# Design review: a minibinder against a DUF4326 domain-containing protein

The target was a DUF4326 domain-containing protein from Mycobacteriaceae, possibly a single domain of it, and the binder was a 75-residue helical miniprotein. All structures and binding effects described here were predicted rather than measured.

Target sequence: MPERIQRKRTAGWRMPEDTIYVGRPTKWGNPLFVVGGTVCGRPWSAVREQPLRVGVRRVGDEVAYSCHAPAHLAIEHAVDLFRTYCNVERRDYPDEFAKWLTPLRGHDLACWCSLDAPCHADVLLELANG

Starting design: NYDEYLIEKYKGFSIEEQVKVLMQIQEELKKEGVDNNKSEEDLKIILKEFNEEFAPQGYSKSEIFVMAIYMLFPQ

Predicted starting complex, target first:
């Protein structure tokens, strides 16, 4: 049964064979992310203080969504939004969605999230293998 | 999108330049109370290991670097 694998942040760690990394910036990454307890369409904290976070490609996609919550609830919320995103994509673009998802079928999926925490990879496992 | 912006921004960076960027991010997060505590040598090793793993899969060096940023500095 395909499982979620936590990719470690330490030198020397090796990902198991037949495992696919599904974190950002791969095409399977969650476009919603948590910044300081806020769920955002950007990777990091306040834009002004984090240059790596400023400069969304163009002004029009600077902030697609923002919701402030305690950190543990923000993570759950970001995963719930990812599930909703997938459901909408499957409803409105079923052939493209299937093509996007099919490569993940039968593979363990890796992300950096703790195995004790919700992760968008859990959604991908359910959708790809269910 | 923001992933594409970062990938383009860091296009052409050497491993040494990438390590400096990671050290800067780590220092900025430390000021905000987030401590990652990796040495320059550890970061260089992690970057080399990421390149060994993901370059055969067709990812560019800047794509791999952005993966490392997201993995090392969770949000």
């Amino acid at each position: 049964m395909p499982e979620r694998i936590q990719r470690k942040r330490t030198a020397g760690w090796r990902m198991p064979e037949d495992t696919i990394y599904v974190g950002r910036p791969t095409k399977w990454g969650n476009p919603l992310f948590v910044v300081g307890g806020t769920v955002c369409g950007r990777p990091w904290s306040a834009v002004r203080e984090q240059p790596l976070r400023v400069g969304v490609r163009r002004v029009g996609d600077e902030v697609a969504y923002s919701c402030h919550a305690p950190a543990h609830l923000a993570i759950e919320h970001a995963v719930d939004l990812f599930r909703t995103y997938c459901n909408v994509e499957r409803r409105d673009y079923p052939d493209e969605f299937a093509k996007w998802l099919t490569p993940l079928r039968g593979h363990d999926l890796a992300c950096w999230c703790s195995l004790d925490a919700p992760c968008h990879a859990d959604v991908l496992l359910e959708l790809a293998n269910g | 999108n923001y992933d594409e912006y970062l990938i383009e921004k860091y296009k052409g960076f050497s491993i040494e330049e990438q390590v400096k960027v990671l050290m800067q991010i780590q220092e900025e997060l430390k000021k905000e109370g987030v401590d990652n505590n990796k040495s320059e040598e550890d970061l260089k090793i992690i970057l080399k290991e990421f390149n060994e793993e993901f370059a055969p899969q067709g990812y560019s060096k800047s794509e791999i670097f952005v993966m490392a940023i997201y993995m090392l500095f969770p949000q």

The starting design sat mainly against target loops. From helix 1, Asp3 formed a salt bridge with target Arg24 and joined Ile7 against target Pro25. Helix 3 ran past target Ala11 and Gly12 and surrounded target Arg7 with Phe50, Glu53 and Phe54. Helix 4 covered target Tyr21, Arg24 and Pro25, while its Met71 reached target Arg9 and Trp112.

Each variant was compared with the template, the best design up to that point. Residues belong to the binder unless marked as the target's.

## The faces of helices 3 and 4

Variant 1, D42L+F50G+M71V, reduced predicted binding and gave no reliable pose. Asp42 had no consistent partner, but Phe50 had lain against target Arg7, and Met71 against target Arg9 and Trp112. Glycine removes packing and destabilizes helices, and valine has less reach than methionine, so either could have contributed.

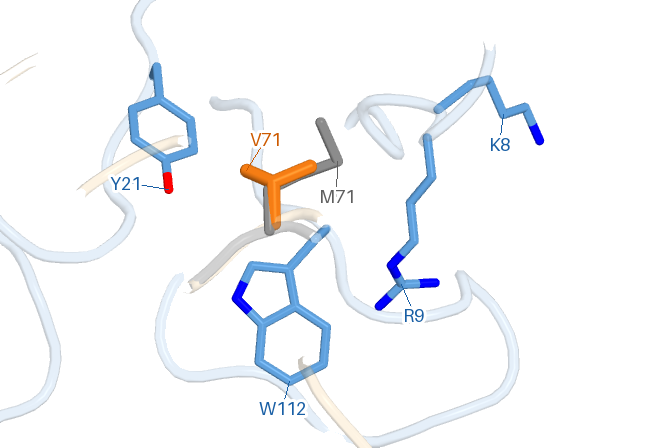
M71V is overlaid on the template's pose, with the old side chain gray, the new one orange, and target Lys8, Arg9, Tyr21 and Trp112 blue. Here and below, any dashes link polar atoms that lie close in one sampled model; the description keeps to bonds found in a majority of the models.

With E49D+F50M+A55T, predicted affinity rose, and variant 2 became the template. Asp49 kept the hydrogen bond to the backbone of target Gly12 but stopped packing against target Ala11. Position 50 traded target Arg7 for Trp112, whose ring plausibly suited a flexible methionine. Position 55 still had no regular contact, and none of these helix 3 replacements was tested alone.

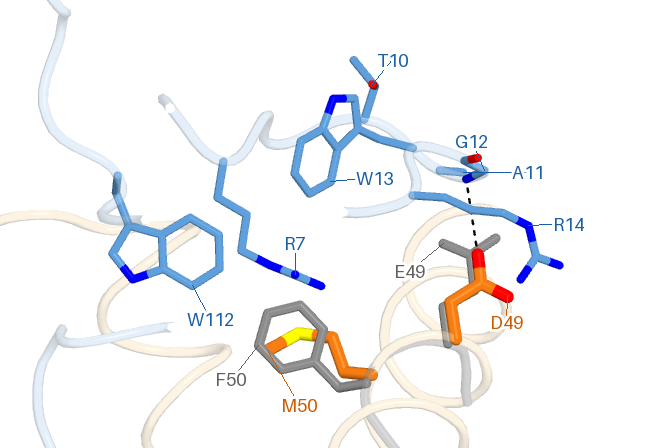
E49D+F50M is shown with target Arg7, Ala11, Gly12 and Trp112.

Variant 3 carried D49P+V66A, and predicted affinity fell sharply, leaving the pose uncertain. Asp49 had bonded to target Gly12, and Val66 had rested on target Pro25. Proline may have distorted helix 3, while alanine offered less hydrophobic surface on helix 4.

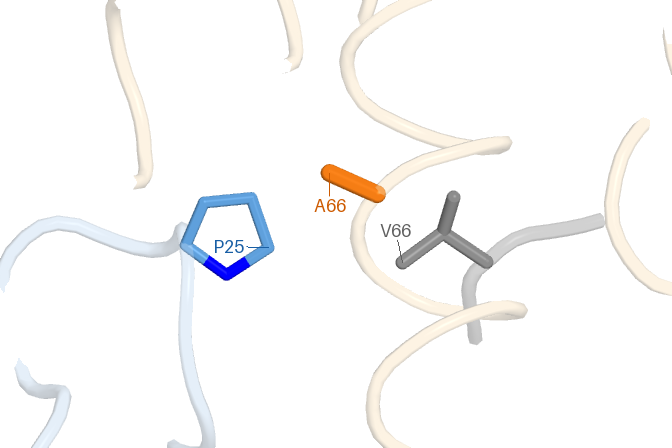
V66A appears beside target Pro25.

## The amino terminus and helix 4

N1D+E63I, variant 4, was inferior by the score and could not be placed confidently. Asn1 had only grazed target Arg57, as Glu63 in helix 4 had grazed target Pro25. Such marginal contacts did not explain the loss.

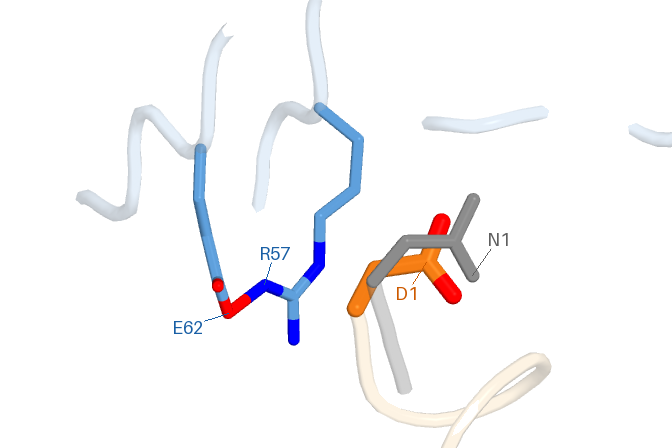
N1D is laid onto the template's pose near target Arg57 and Glu62.

Predicted binding was greatly reduced in variant 5, D3V+E63V, which also lacked a dependable pose. Valine could not reproduce the salt bridge between Asp3 and target Arg24. That was a plausible cost, although losing the peripheral Glu63 may also have mattered.

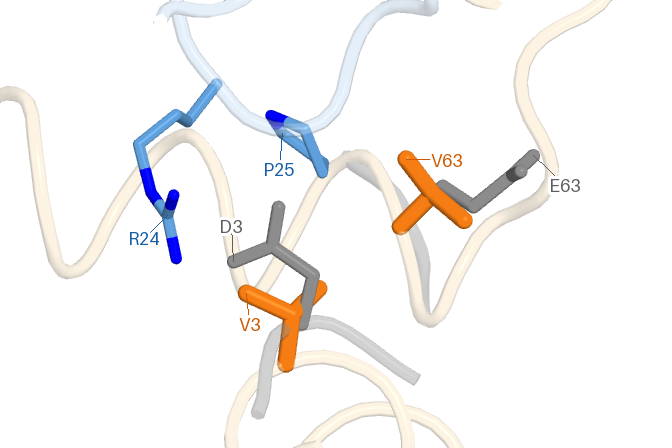
D3V+E63V is superimposed on the template's pose beside target Arg24 and Pro25.

Variant 6, Y2F+M71Y, was expected to hurt binding, and its placement was unresolved. In this template Tyr2 only brushed target Arg57, whereas Met71 packed against target Arg9 and Trp112. A rigid ring may have fitted there less well than methionine.

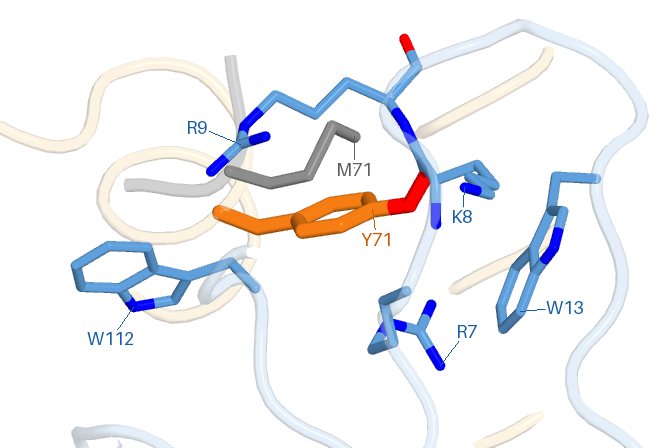
M71Y is drawn among target Arg7, Lys8, Arg9, Trp13 and Trp112.

## Helix 3 and the binder's loops

Predicted affinity increased greatly with I45K+F73N, making variant 7 the template. Lys45 in helix 3 packed against target Ala11 as isoleucine had, and loop position 73 had no stable contact before or after. Elsewhere, Lys38 gained packing with target Arg9, Glu53 bonded to the backbone of target Met15, and Phe54 met that same residue. Exchanging hydrophobic side chains for polar ones may have favored this seating, but the local contacts did not explain the gain.

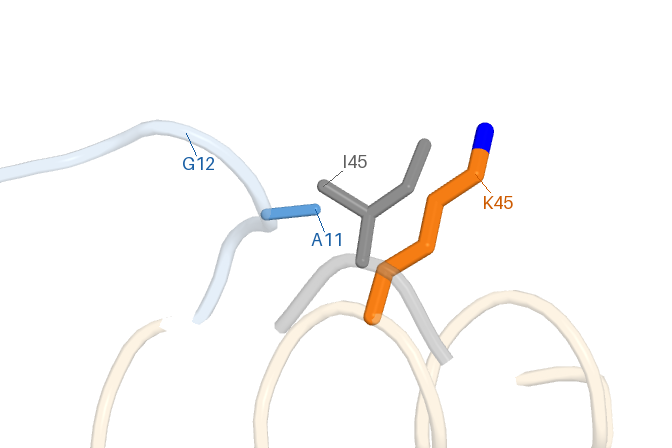
I45K is shown next to target Ala11 and Gly12.

Variant 8, K38M+E63N, decreased predicted affinity. Loop residue Lys38 had packed against target Arg9 and bonded to its backbone, while methionine hardly reached it. Position 63 remained marginal. Ile46 also moved from target Thr10 and Ala11 to Arg9, and Glu53 lost packing with target Met15, so the cost may have been distributed.

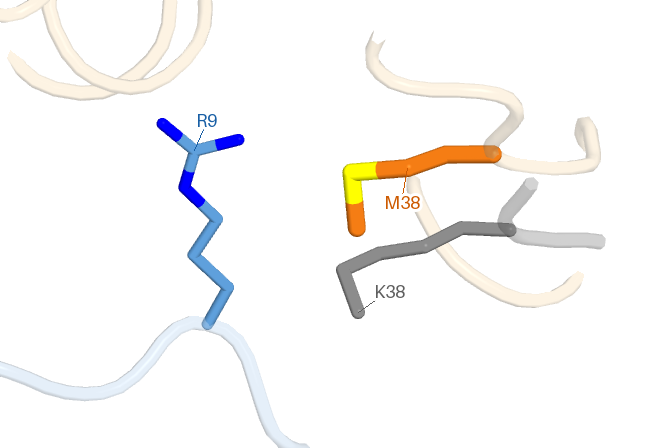
K38M appears with target Arg9.

Y5I+N73R+Q75E left variant 9 inferior by the score. In helix 1, isoleucine lost the packing of Tyr5 against target Arg58 and Val59. In the tail, Arg73 gained a backbone hydrogen bond to target Arg9, and position 75 moved from target Val34 to target Ile75 and Cys113. The binder shifted and gave up contacts with target Met15, so the losses perhaps outweighed the gains.

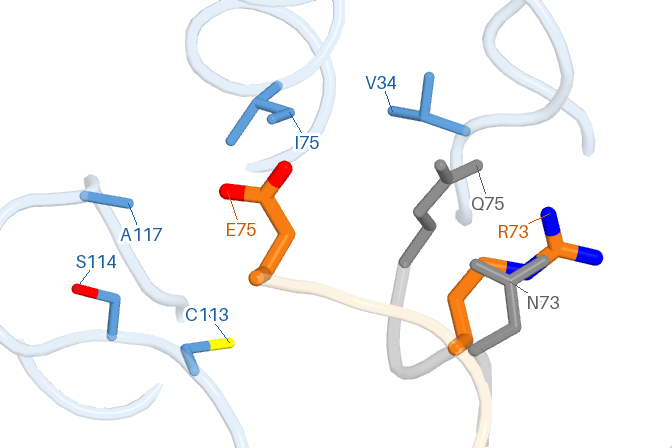
N73R+Q75E is shown near target Val34, Ile75 and Cys113, with the old binder laid onto the new pose.

Variant 10, K38I+E41K, improved predicted binding and was carried forward. Ile38 only skimmed target Arg9, giving up the lysine's hydrogen bond, and Pro74 lost its packing there too. Position 41 in helix 3 had no lasting contact either way. The contacts did not account for the improvement, but they suggested that the Lys38 bond was dispensable.

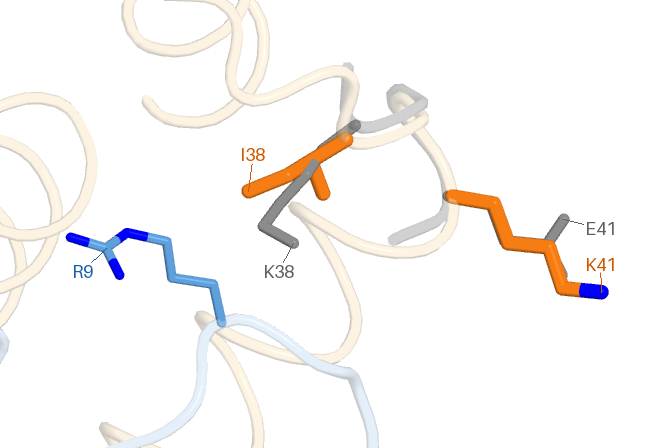
K38I+E41K is shown with target Arg9, the old binder overlaid on the new pose.

## Along the target's Arg7–Met15 loop

Predicted affinity fell steeply for variant 11, D49F+M71Q. Phe49 spread over target Ala11, Gly12 and Arg14 but could not make the aspartate's hydrogen bond. The more polar Gln71 retained packing yet lost the backbone bond to target Arg9. The pose moved, separating Tyr70 from target Phe33 and breaking the backbone bond from Pro74 to target Arg24. Added packing apparently did not compensate.

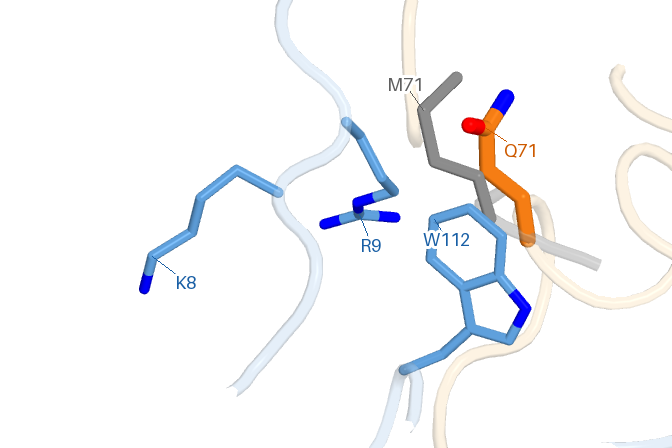
M71Q is drawn with target Lys8, Arg9 and Trp112.

K31F+K45Q+I46L, variant 12, left predicted binding essentially unchanged, and the template was kept. Position 31 in helix 2 stayed out of regular contact, Gln45 loosened from target Ala11, and position 46 exchanged target Thr10 and Ala11 for Arg9. New contacts from Asn36 and Ile38 to target Arg9 may have offset the loss of Met71's backbone bond to it.

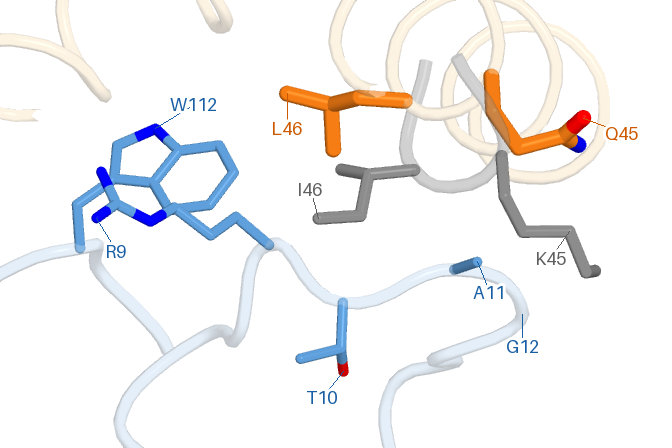
K45Q+I46L appears with target Arg9, Thr10, Ala11, Gly12 and Trp112.

Variant 13, E32Q+F54W, was far inferior by the score. Position 32 in helix 2 had no consistent partner in either form. Trp54 kept the phenylalanine's contacts with target Arg7 and Tyr21 and added target Met15, so the contacts left the drop unexplained. Strain from the larger ring was one possibility.

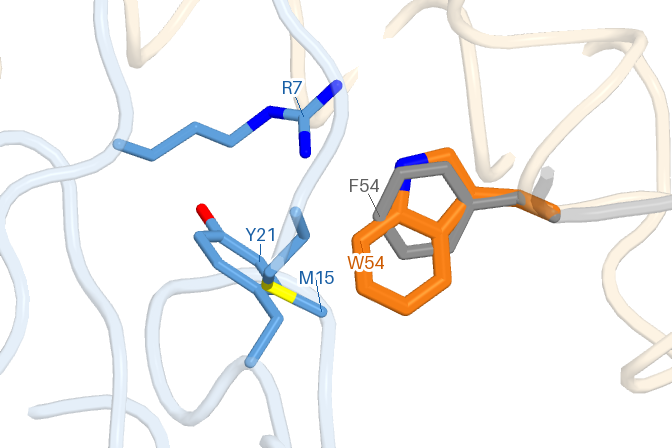
F54W is shown among target Arg7, Met15 and Tyr21.

## Around target Trp112, Tyr21 and Pro25

D49L+M71Y, variant 14, was expected to hurt binding badly and yielded no trustworthy pose. Leucine's side chain could not bond to target Gly12, and tyrosine brought a stiff ring to the position that had met target Arg9 and Trp112. Their effects could not be separated.

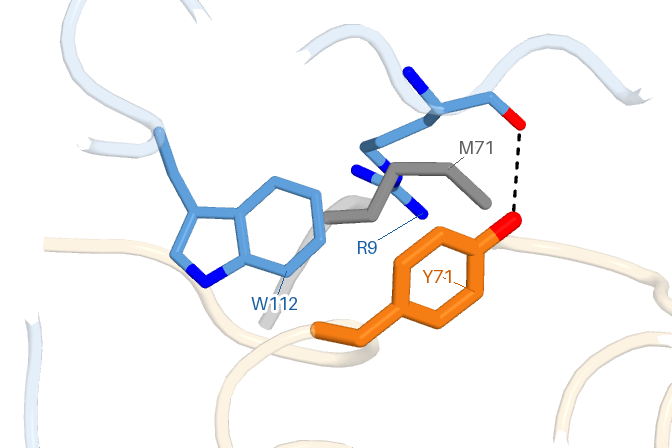
M71Y is pictured beside target Arg9 and Trp112.

Predicted affinity decreased with D42E+P74L in variant 15. The longer Glu42 turned a faint contact with target Ala11 into a hydrogen bond to its backbone. Leu74 kept target Trp112 and added target Arg9 and Cys113, but lost the backbone bond to target Arg24. Proline's rigidity may have served the tail better than extra packing.

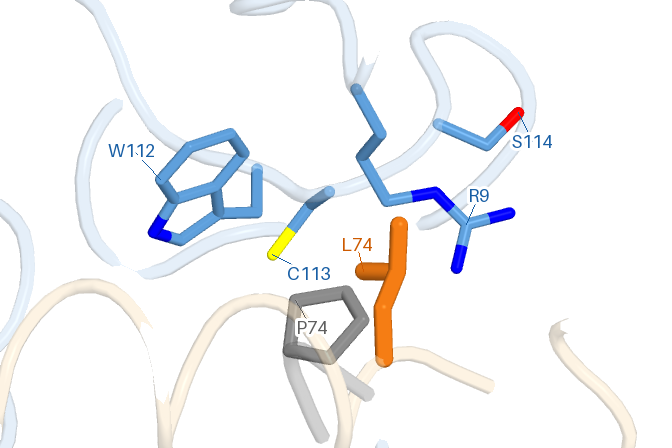
P74L is drawn with target Arg9, Trp112, Cys113 and Ser114.

In variant 16, I7A+F54L, predicted binding was much reduced. Ala7 lost the isoleucine's contact with target Pro25, while Leu54 left target Tyr21 and scarcely met target Arg7. The binder shifted, and Ile46 came off target Thr10 and Ala11. The smaller side chains probably left this surface poorly covered.

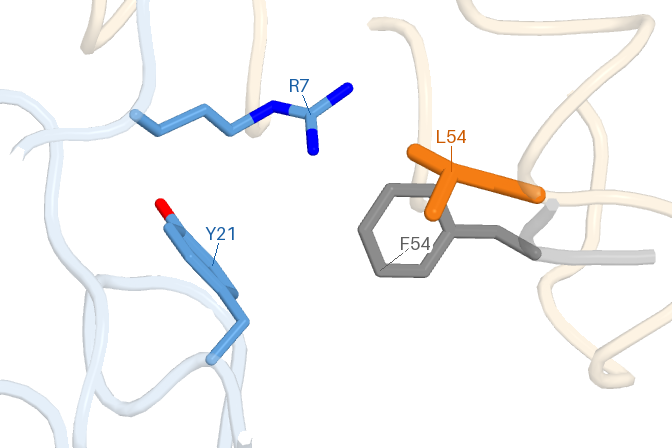
F54L appears beside target Arg7 and Tyr21.

## The whole interface

The best design was variant 10, carrying K38I+E41K+I45K+E49D+F50M+A55T+F73N. It was far superior to the start by the score, and its interface was predicted with confidence.

Final design: NYDEYLIEKYKGFSIEEQVKVLMQIQEELKKEGVDNNISEKDLKKILKDMNEEFTPQGYSKSEIFVMAIYMLNPQ

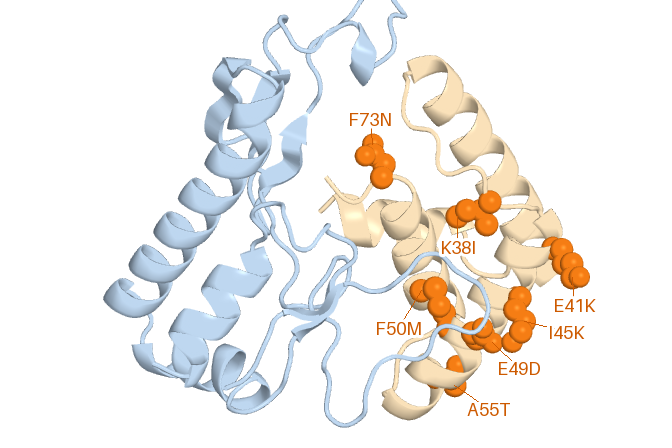
The final complex shows the target in pale blue and the binder in pale orange, with side chains that differ from the start as orange spheres.

The predictions favored hydrophobic cover over the target's loops: Ile7, Val66 and Met67 on target Pro25, Tyr70 on target Arg24 and Phe33, and flexible Met50 and Met71 on target Trp112. Phenylalanine at 54 appeared the best size tried for target Arg7 and Tyr21. Polar contacts completed the interface, with a short acid at 49 bonding to the backbone of target Gly12, Glu53 pairing with target Arg7, and the backbones of Pro74 and Gln75 bonding to target Arg24 and Val34, respectively. Polar residues at 45 and 73 were favored together.

The predictions disfavored variants that put proline or hydrophobic residues at 49, resized Phe54, shortened Ile7 or Val66, or replaced Asp3, Glu63, Met71 or Pro74. Every replacement came with others, so these preferences remained inferences, and additional contacts alone were a poor guide to predicted affinity.